# Changing a minibinder against the glutamate-rich protein GrpB

Target, GrpB: MRKVIVESYNEDWVHKFNEEKNLLHHIFGDELVAIHHIGSTSVPGLSAKPIIDVMPVAKNIRHIDHYNEAMKDIGYEPMGEFGIKNRRFFRKGGEDRSHHIHVFEEGSPDVDRHLAFRDYLRKHDHVAKEYGELKEKLAKQYPHDMEAYIAGKEQLVKDIEQKALSWYRK

Starting minibinder: QNGPMDVESEQDLNEIYYKRIKALEKGLEEEIDKMLDEKQSKLSLYQAENIENLIKQMVREKPKDYYKEALKIVQRHVKKKRQ

Every structure and every statement about binding here comes from computational prediction, not from measurement.

## S9R

What happens when Ser9, in the binder's first helix, becomes arginine? Predicted binding is weaker. The change puts a long, positively charged side chain in place of a small, neutral one. Neither version can be placed on GrpB with confidence, so there are no reliable contacts to explain the drop. The starting sequence remains the working design.

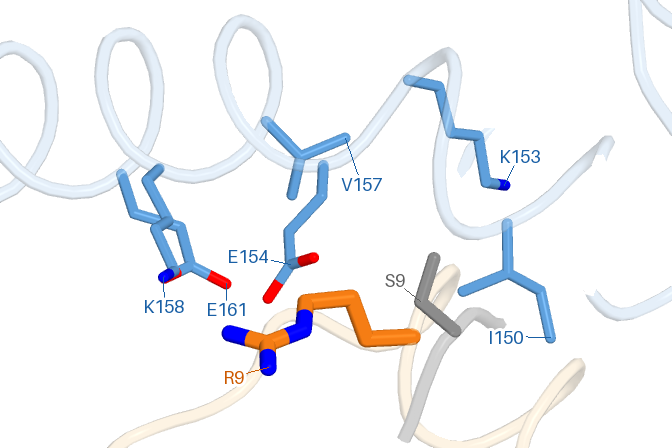
S9R near GrpB's Ile150, Lys153, Glu154 and Val157, with the old side chain in gray, the new one in orange and the target's residues in blue. Here and below, any dashes link polar atoms that lie close in one sampled model; the text follows the consensus of the predictions, so the two can differ.

## V7R, E10Q and I16L

How does the first helix take V7R, E10Q and I16L together? Predicted binding is essentially unchanged. The variant adds a positive charge at position 7, removes a negative one at 10 and exchanges one hydrophobic side chain for another at 16. Its position on the target is still uncertain, and the separate effects of the changes can't be told apart. None is kept.

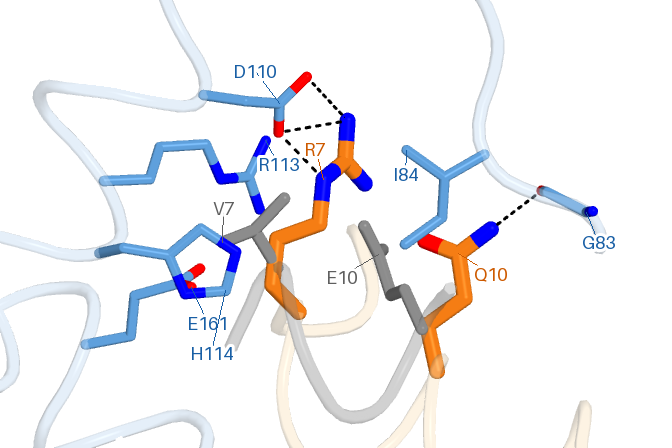
V7R and E10Q, with the old binder laid onto the new pose, near GrpB's Ile84, Asp110, Arg113 and His114.

## D12R

What about reversing the charge of the binder's Asp12, in the same helix? D12R is disfavored by the calculation. With no dependable model of either complex, the loss can't be traced to a particular contact. Aspartate stays.

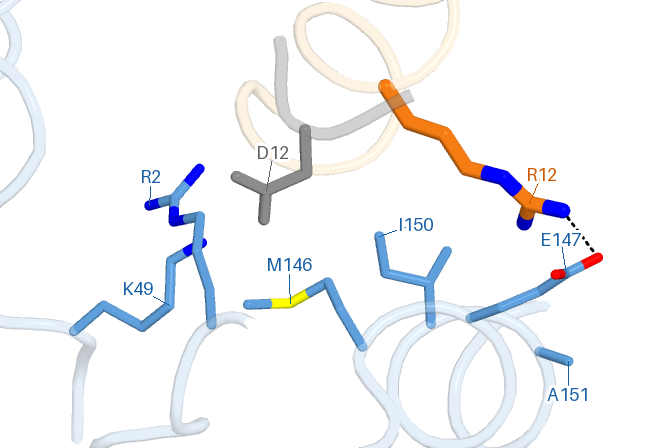
D12R beside GrpB's Arg2, Lys49, Met146 and Glu147.

## Y18R

Does it matter if Tyr18, farther along the first helix, becomes arginine? Computed binding stays about level. An aromatic ring gives way to a flexible, charged chain, but the binder still has no well-defined place on GrpB, so the tie says little about what this position needs. The working design keeps its tyrosine.

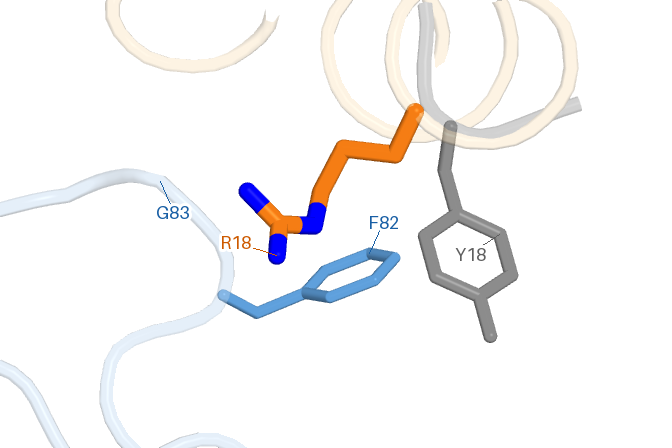
Y18R beside GrpB's Phe82 and Gly83.

## D6T

What does threonine do in place of Asp6, in the loop leading into the binder's first helix? D6T is a poorer predicted binder. Threonine can still form hydrogen bonds, but it is neutral and branches close to the backbone. Both poses are too uncertain to show which difference matters, and the change is dropped.

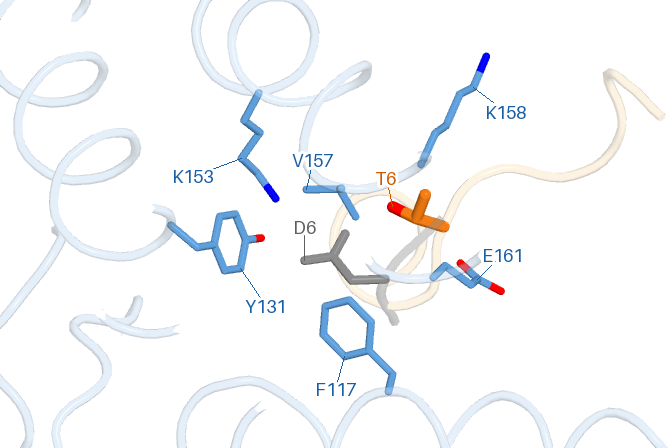
D6T among GrpB's Phe117, Tyr131, Lys153 and Val157.

## E8Y

And if Glu8, early in the first helix, is replaced by tyrosine? Computed binding goes down. The binder trades a negative charge for a bulky ring, again without a trustworthy pose to account for the result. Glutamate is retained.

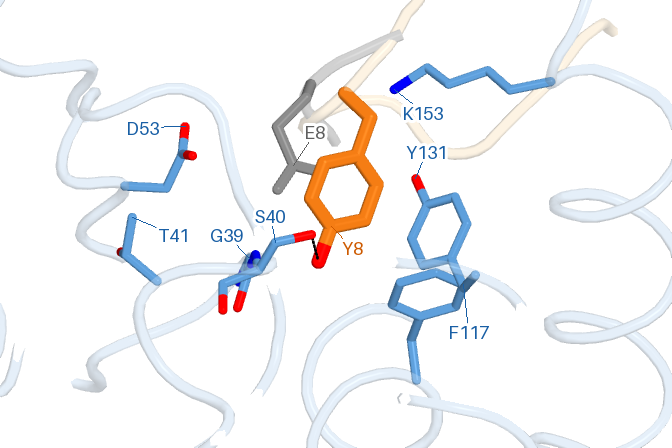
E8Y near GrpB's Gly39, Ser40, Asp53 and Tyr131.

## K19R

Does the calculation distinguish arginine from lysine at position 19 of the first helix? Hardly: K19R leaves predicted binding about where it was. Both side chains are long and positive, and the binder's placement stays unresolved with either. The working design is still the starting sequence.

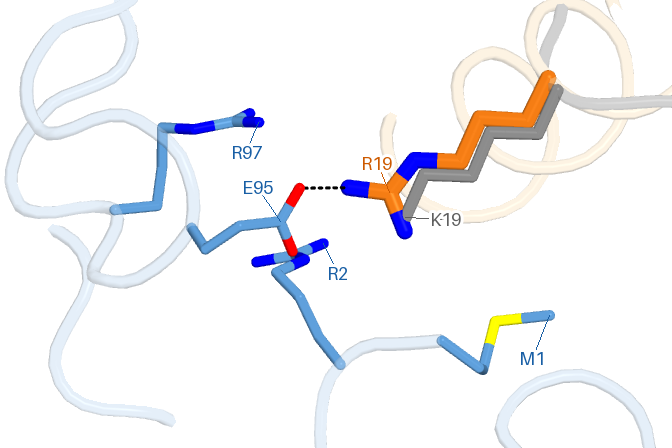
K19R near GrpB's Met1, Arg2, Glu95 and Arg97.

## N14L

What comes of turning Asn14, midway along the first helix, into leucine? Predicted binding is much stronger. The binder now takes up a well-defined position, with Leu14 resting against Phe82, Gly83 and Ile84 in a loop of GrpB.

That stretch of the target offers an aromatic ring, an exposed piece of backbone and a branched hydrocarbon side chain. Burying asparagine's amide against such a surface would cost it hydrogen bonds to water, whereas leucine benefits from being buried. The new side chain probably gives the helix a hydrophobic anchor. N14L enters the working design.

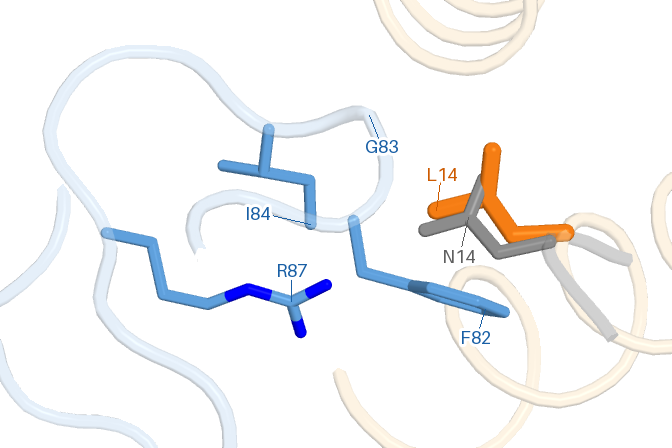
N14L against GrpB's Phe82, Gly83, Ile84 and Arg87.

## L54Q

How does the design respond when Leu54, in its third helix, becomes glutamine? Predicted binding is sharply reduced. Leu54 lies against the target's Phe82, the same ring that Leu14 touches, while Gln54 makes no lasting contact with GrpB.

The interface shifts elsewhere too. The binder's Gln1, Pro4 and Met5 lose contacts with the target's Lys158, Arg113 and Ile150, respectively, and new ones made by Met5, Val7 and Glu10 do not make up the difference. A likely reading is that covering Phe82 with nonpolar side chains from two helices steadies the whole binder, and a polar amide can't do its share. Leu54 stays.

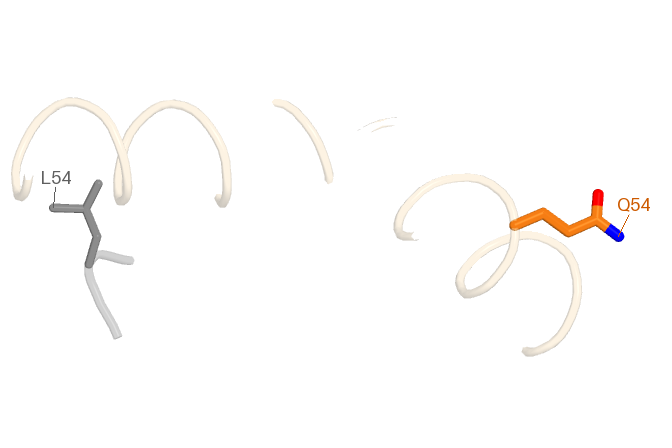
L54Q, with the old binder laid onto the new pose and no target residue close enough to be drawn.

## D6L

What does leucine do at loop position 6? D6L is a far poorer predicted binder. In the working design, Asp6 sits against GrpB's Phe117 and Val157 and forms a hydrogen bond with Tyr131. With leucine there, the prediction no longer settles on a reliable complex.

Those hydrophobic neighbors might seem to suit leucine, but it has nothing to offer the hydroxyl of Tyr131. Threonine also fell short here, in the starting sequence, which suggests that the site calls for aspartate's short, charged carboxylate and that a neutral polar group is not enough. The change is discarded.

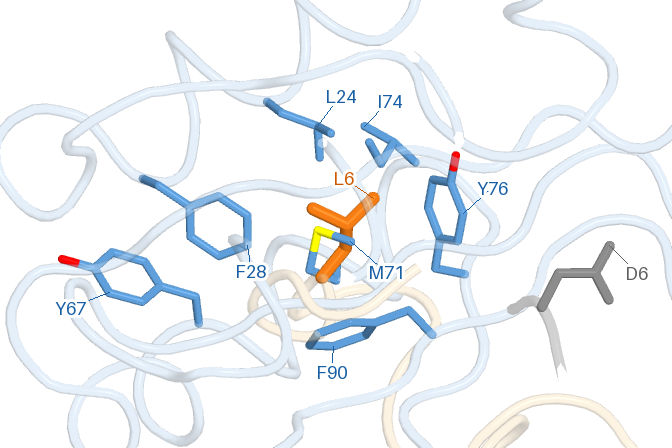
D6L, with the variant laid onto the earlier design's pose, shown with GrpB's Leu24, Phe28, Tyr67 and Met71.

## Q40F, A48L and P63N

What is the combined effect of Q40F in the second helix, A48L in the third and P63N in a loop? Predicted binding is improved. None of these binder positions makes a persistent contact with GrpB, before or after, so the interface doesn't explain the gain.

The larger hydrophobic side chains might alter how the binder's helices fit together, and replacing proline gives the loop more freedom. These are only possibilities, and no single change can take the credit. All three join N14L in the working design.

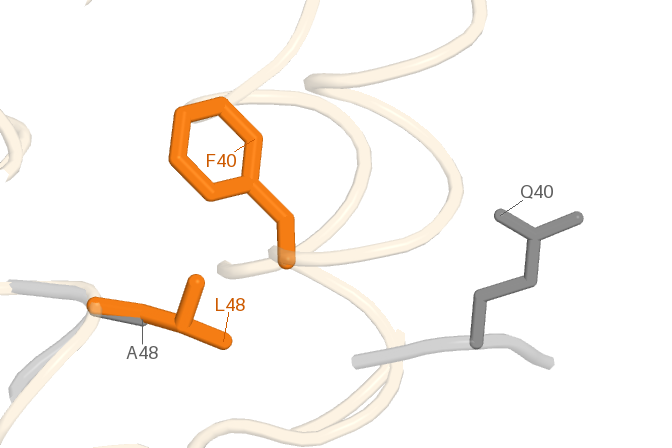
Q40F and A48L, with the old binder laid onto the new pose and no target residue near enough to appear.

## P4E

What follows when Pro4, in the binder's opening loop, becomes glutamate? Computed binding shows no real change. Pro4 leans on the target's Arg113. Glu4 gives up that contact and lies near the target's Glu154, a charge of the same sign.

Meanwhile, the binder's Glu10 gains a salt bridge to Arg113, and its Val7 and Asn50 pick up contacts with GrpB's Asp53 and Ile84. The binder's Gln1 and Met5 lose some of theirs. The gains and losses appear to cancel, and the working design keeps Pro4.

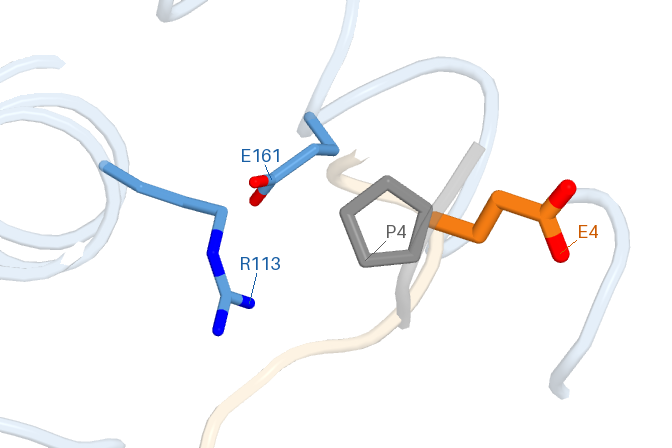
P4E with GrpB's Arg113 and Glu161.

## L14A

How does alanine compare with leucine at position 14 of the first helix? Predicted binding is much weaker. Leu14 spans the target's Phe82, Gly83 and Ile84, but alanine's methyl group reaches only Phe82. Farther away, the binder's Glu8 gains a contact with GrpB's Gly39 but loses its salt bridge to Lys135, and its Asp6 fits less closely against Tyr131.

Alanine is nonpolar and well suited to helices, so those qualities alone seem insufficient. Taken with the result for asparagine, this suggests that the position needs both hydrophobic character and enough bulk to cover the target's loop. Leu14 is kept.

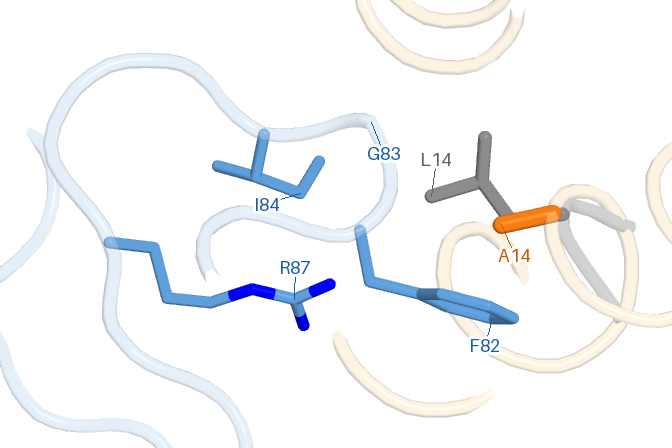
L14A facing GrpB's Phe82, Gly83, Ile84 and Arg87.

## R20Y

What happens when Arg20, in the first helix, gives way to tyrosine? R20Y is strongly favored by the calculation. Arg20 forms a salt bridge with GrpB's Glu147. Tyr20 keeps the same partner, forming a hydrogen bond with it and also lying against it. Elsewhere, the binder's Gln1 loses a hydrogen bond to the target's Gln162.

A salt bridge can be worth less than it looks, because both charges must shed water and a flexible arginine must be held still. Tyrosine may do better by combining a polar contact with a broad, rigid surface. The target's Glu147 also still has a positive partner in the binder's Lys39. R20Y is carried forward.

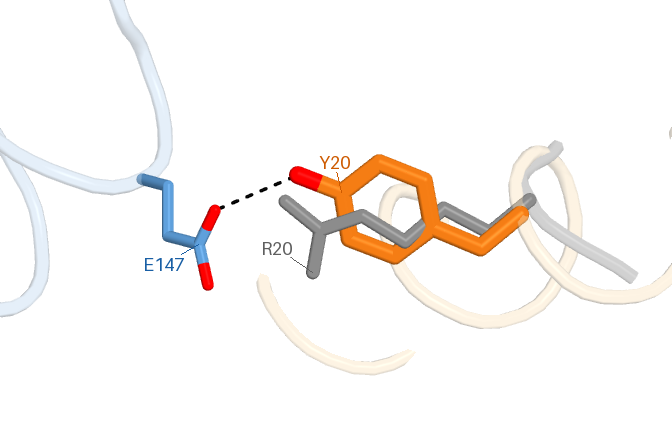
R20Y beside GrpB's Glu147.

## Q1Y, G3E and E15D

How do Q1Y and G3E in the opening loop fare alongside E15D in the first helix? Computed binding goes down. The binder's Gln1 makes hydrogen bonds to GrpB's Gln155 and, through the backbone, Lys158, whereas Tyr1 finds no stable partner. Position 3 only grazes Lys158 as either glycine or glutamate.

The binder's Glu15 touches the target's Phe82 and forms salt bridges with Arg91 and Arg97. Aspartate, one carbon shorter, keeps only the bridge to Arg97. The binder's Glu8 and Gln11 also lose close contact with GrpB's Ser40 and His102, though Val7 gains a contact with Asp53. The shorter reach at 15 and the lost hydrogen bonds at 1 are both plausible causes, but this variant can't separate them. None of the three is kept.

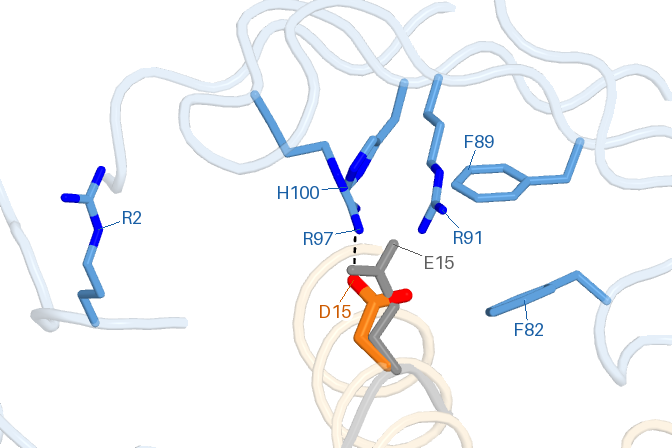
E15D among GrpB's Phe82, Phe89, Arg91 and Arg97.

## The resulting design

The best design overall carries N14L, R20Y, Q40F, A48L and P63N. It is a far better predicted binder than the starting sequence, and its interface is modelled with confidence.

Its sequence is: QNGPMDVESEQDLLEIYYKYIKALEKGLEEEIDKMLDEKFSKLSLYQLENIENLIKQMVREKNKDYYKEALKIVQRHVKKKRQ

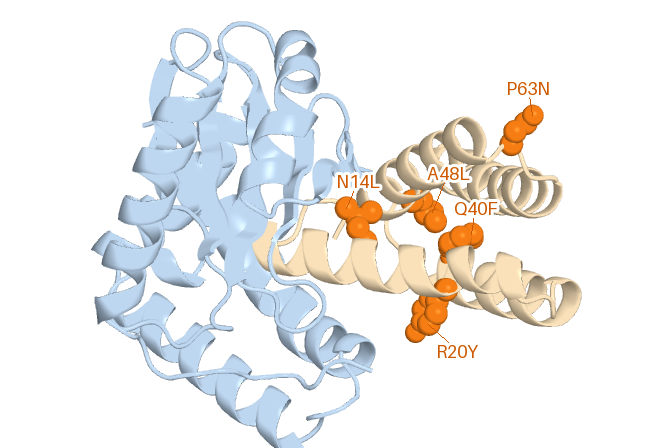
The whole final complex, with GrpB in pale blue, the binder in pale orange and the side chains that differ from the start as orange spheres.

## What GrpB wants from a binder

The predictions favor substantial hydrophobic side chains against the target's loop from Phe82 to Ile84. The binder's Leu14 and Leu54 have the clearest support, and Tyr18 and Glu15 also touch Phe82. At binder position 20, tyrosine is favored over arginine as a partner for GrpB's Glu147. The combination of Phe40, Leu48 and Asn63 helps too, without any steady contact with the target.

The calculations also favor keeping the acidic residues near the start of the binder. Asp6 forms a hydrogen bond with GrpB's Tyr131, Glu8 engages Ser40 and Lys135, and Asp12 pairs with Arg2 and Lys49. The binder's Ser9 forms a hydrogen bond with the target's Lys153. Arginine at 9 or 12 would face positive charges in this model, although those changes, like E8Y, were tried only while the pose was uncertain. Glu15 reaches two target arginines, but it was never changed on its own. Further nonpolar contact comes from the binder's Met5, Val7 and Ile16, whose individual contributions are likewise untested.

The predictions argue against a polar or tiny side chain at binder position 14, a polar one at 54, and the loss of aspartate at 6, however hydrophobic its surroundings look.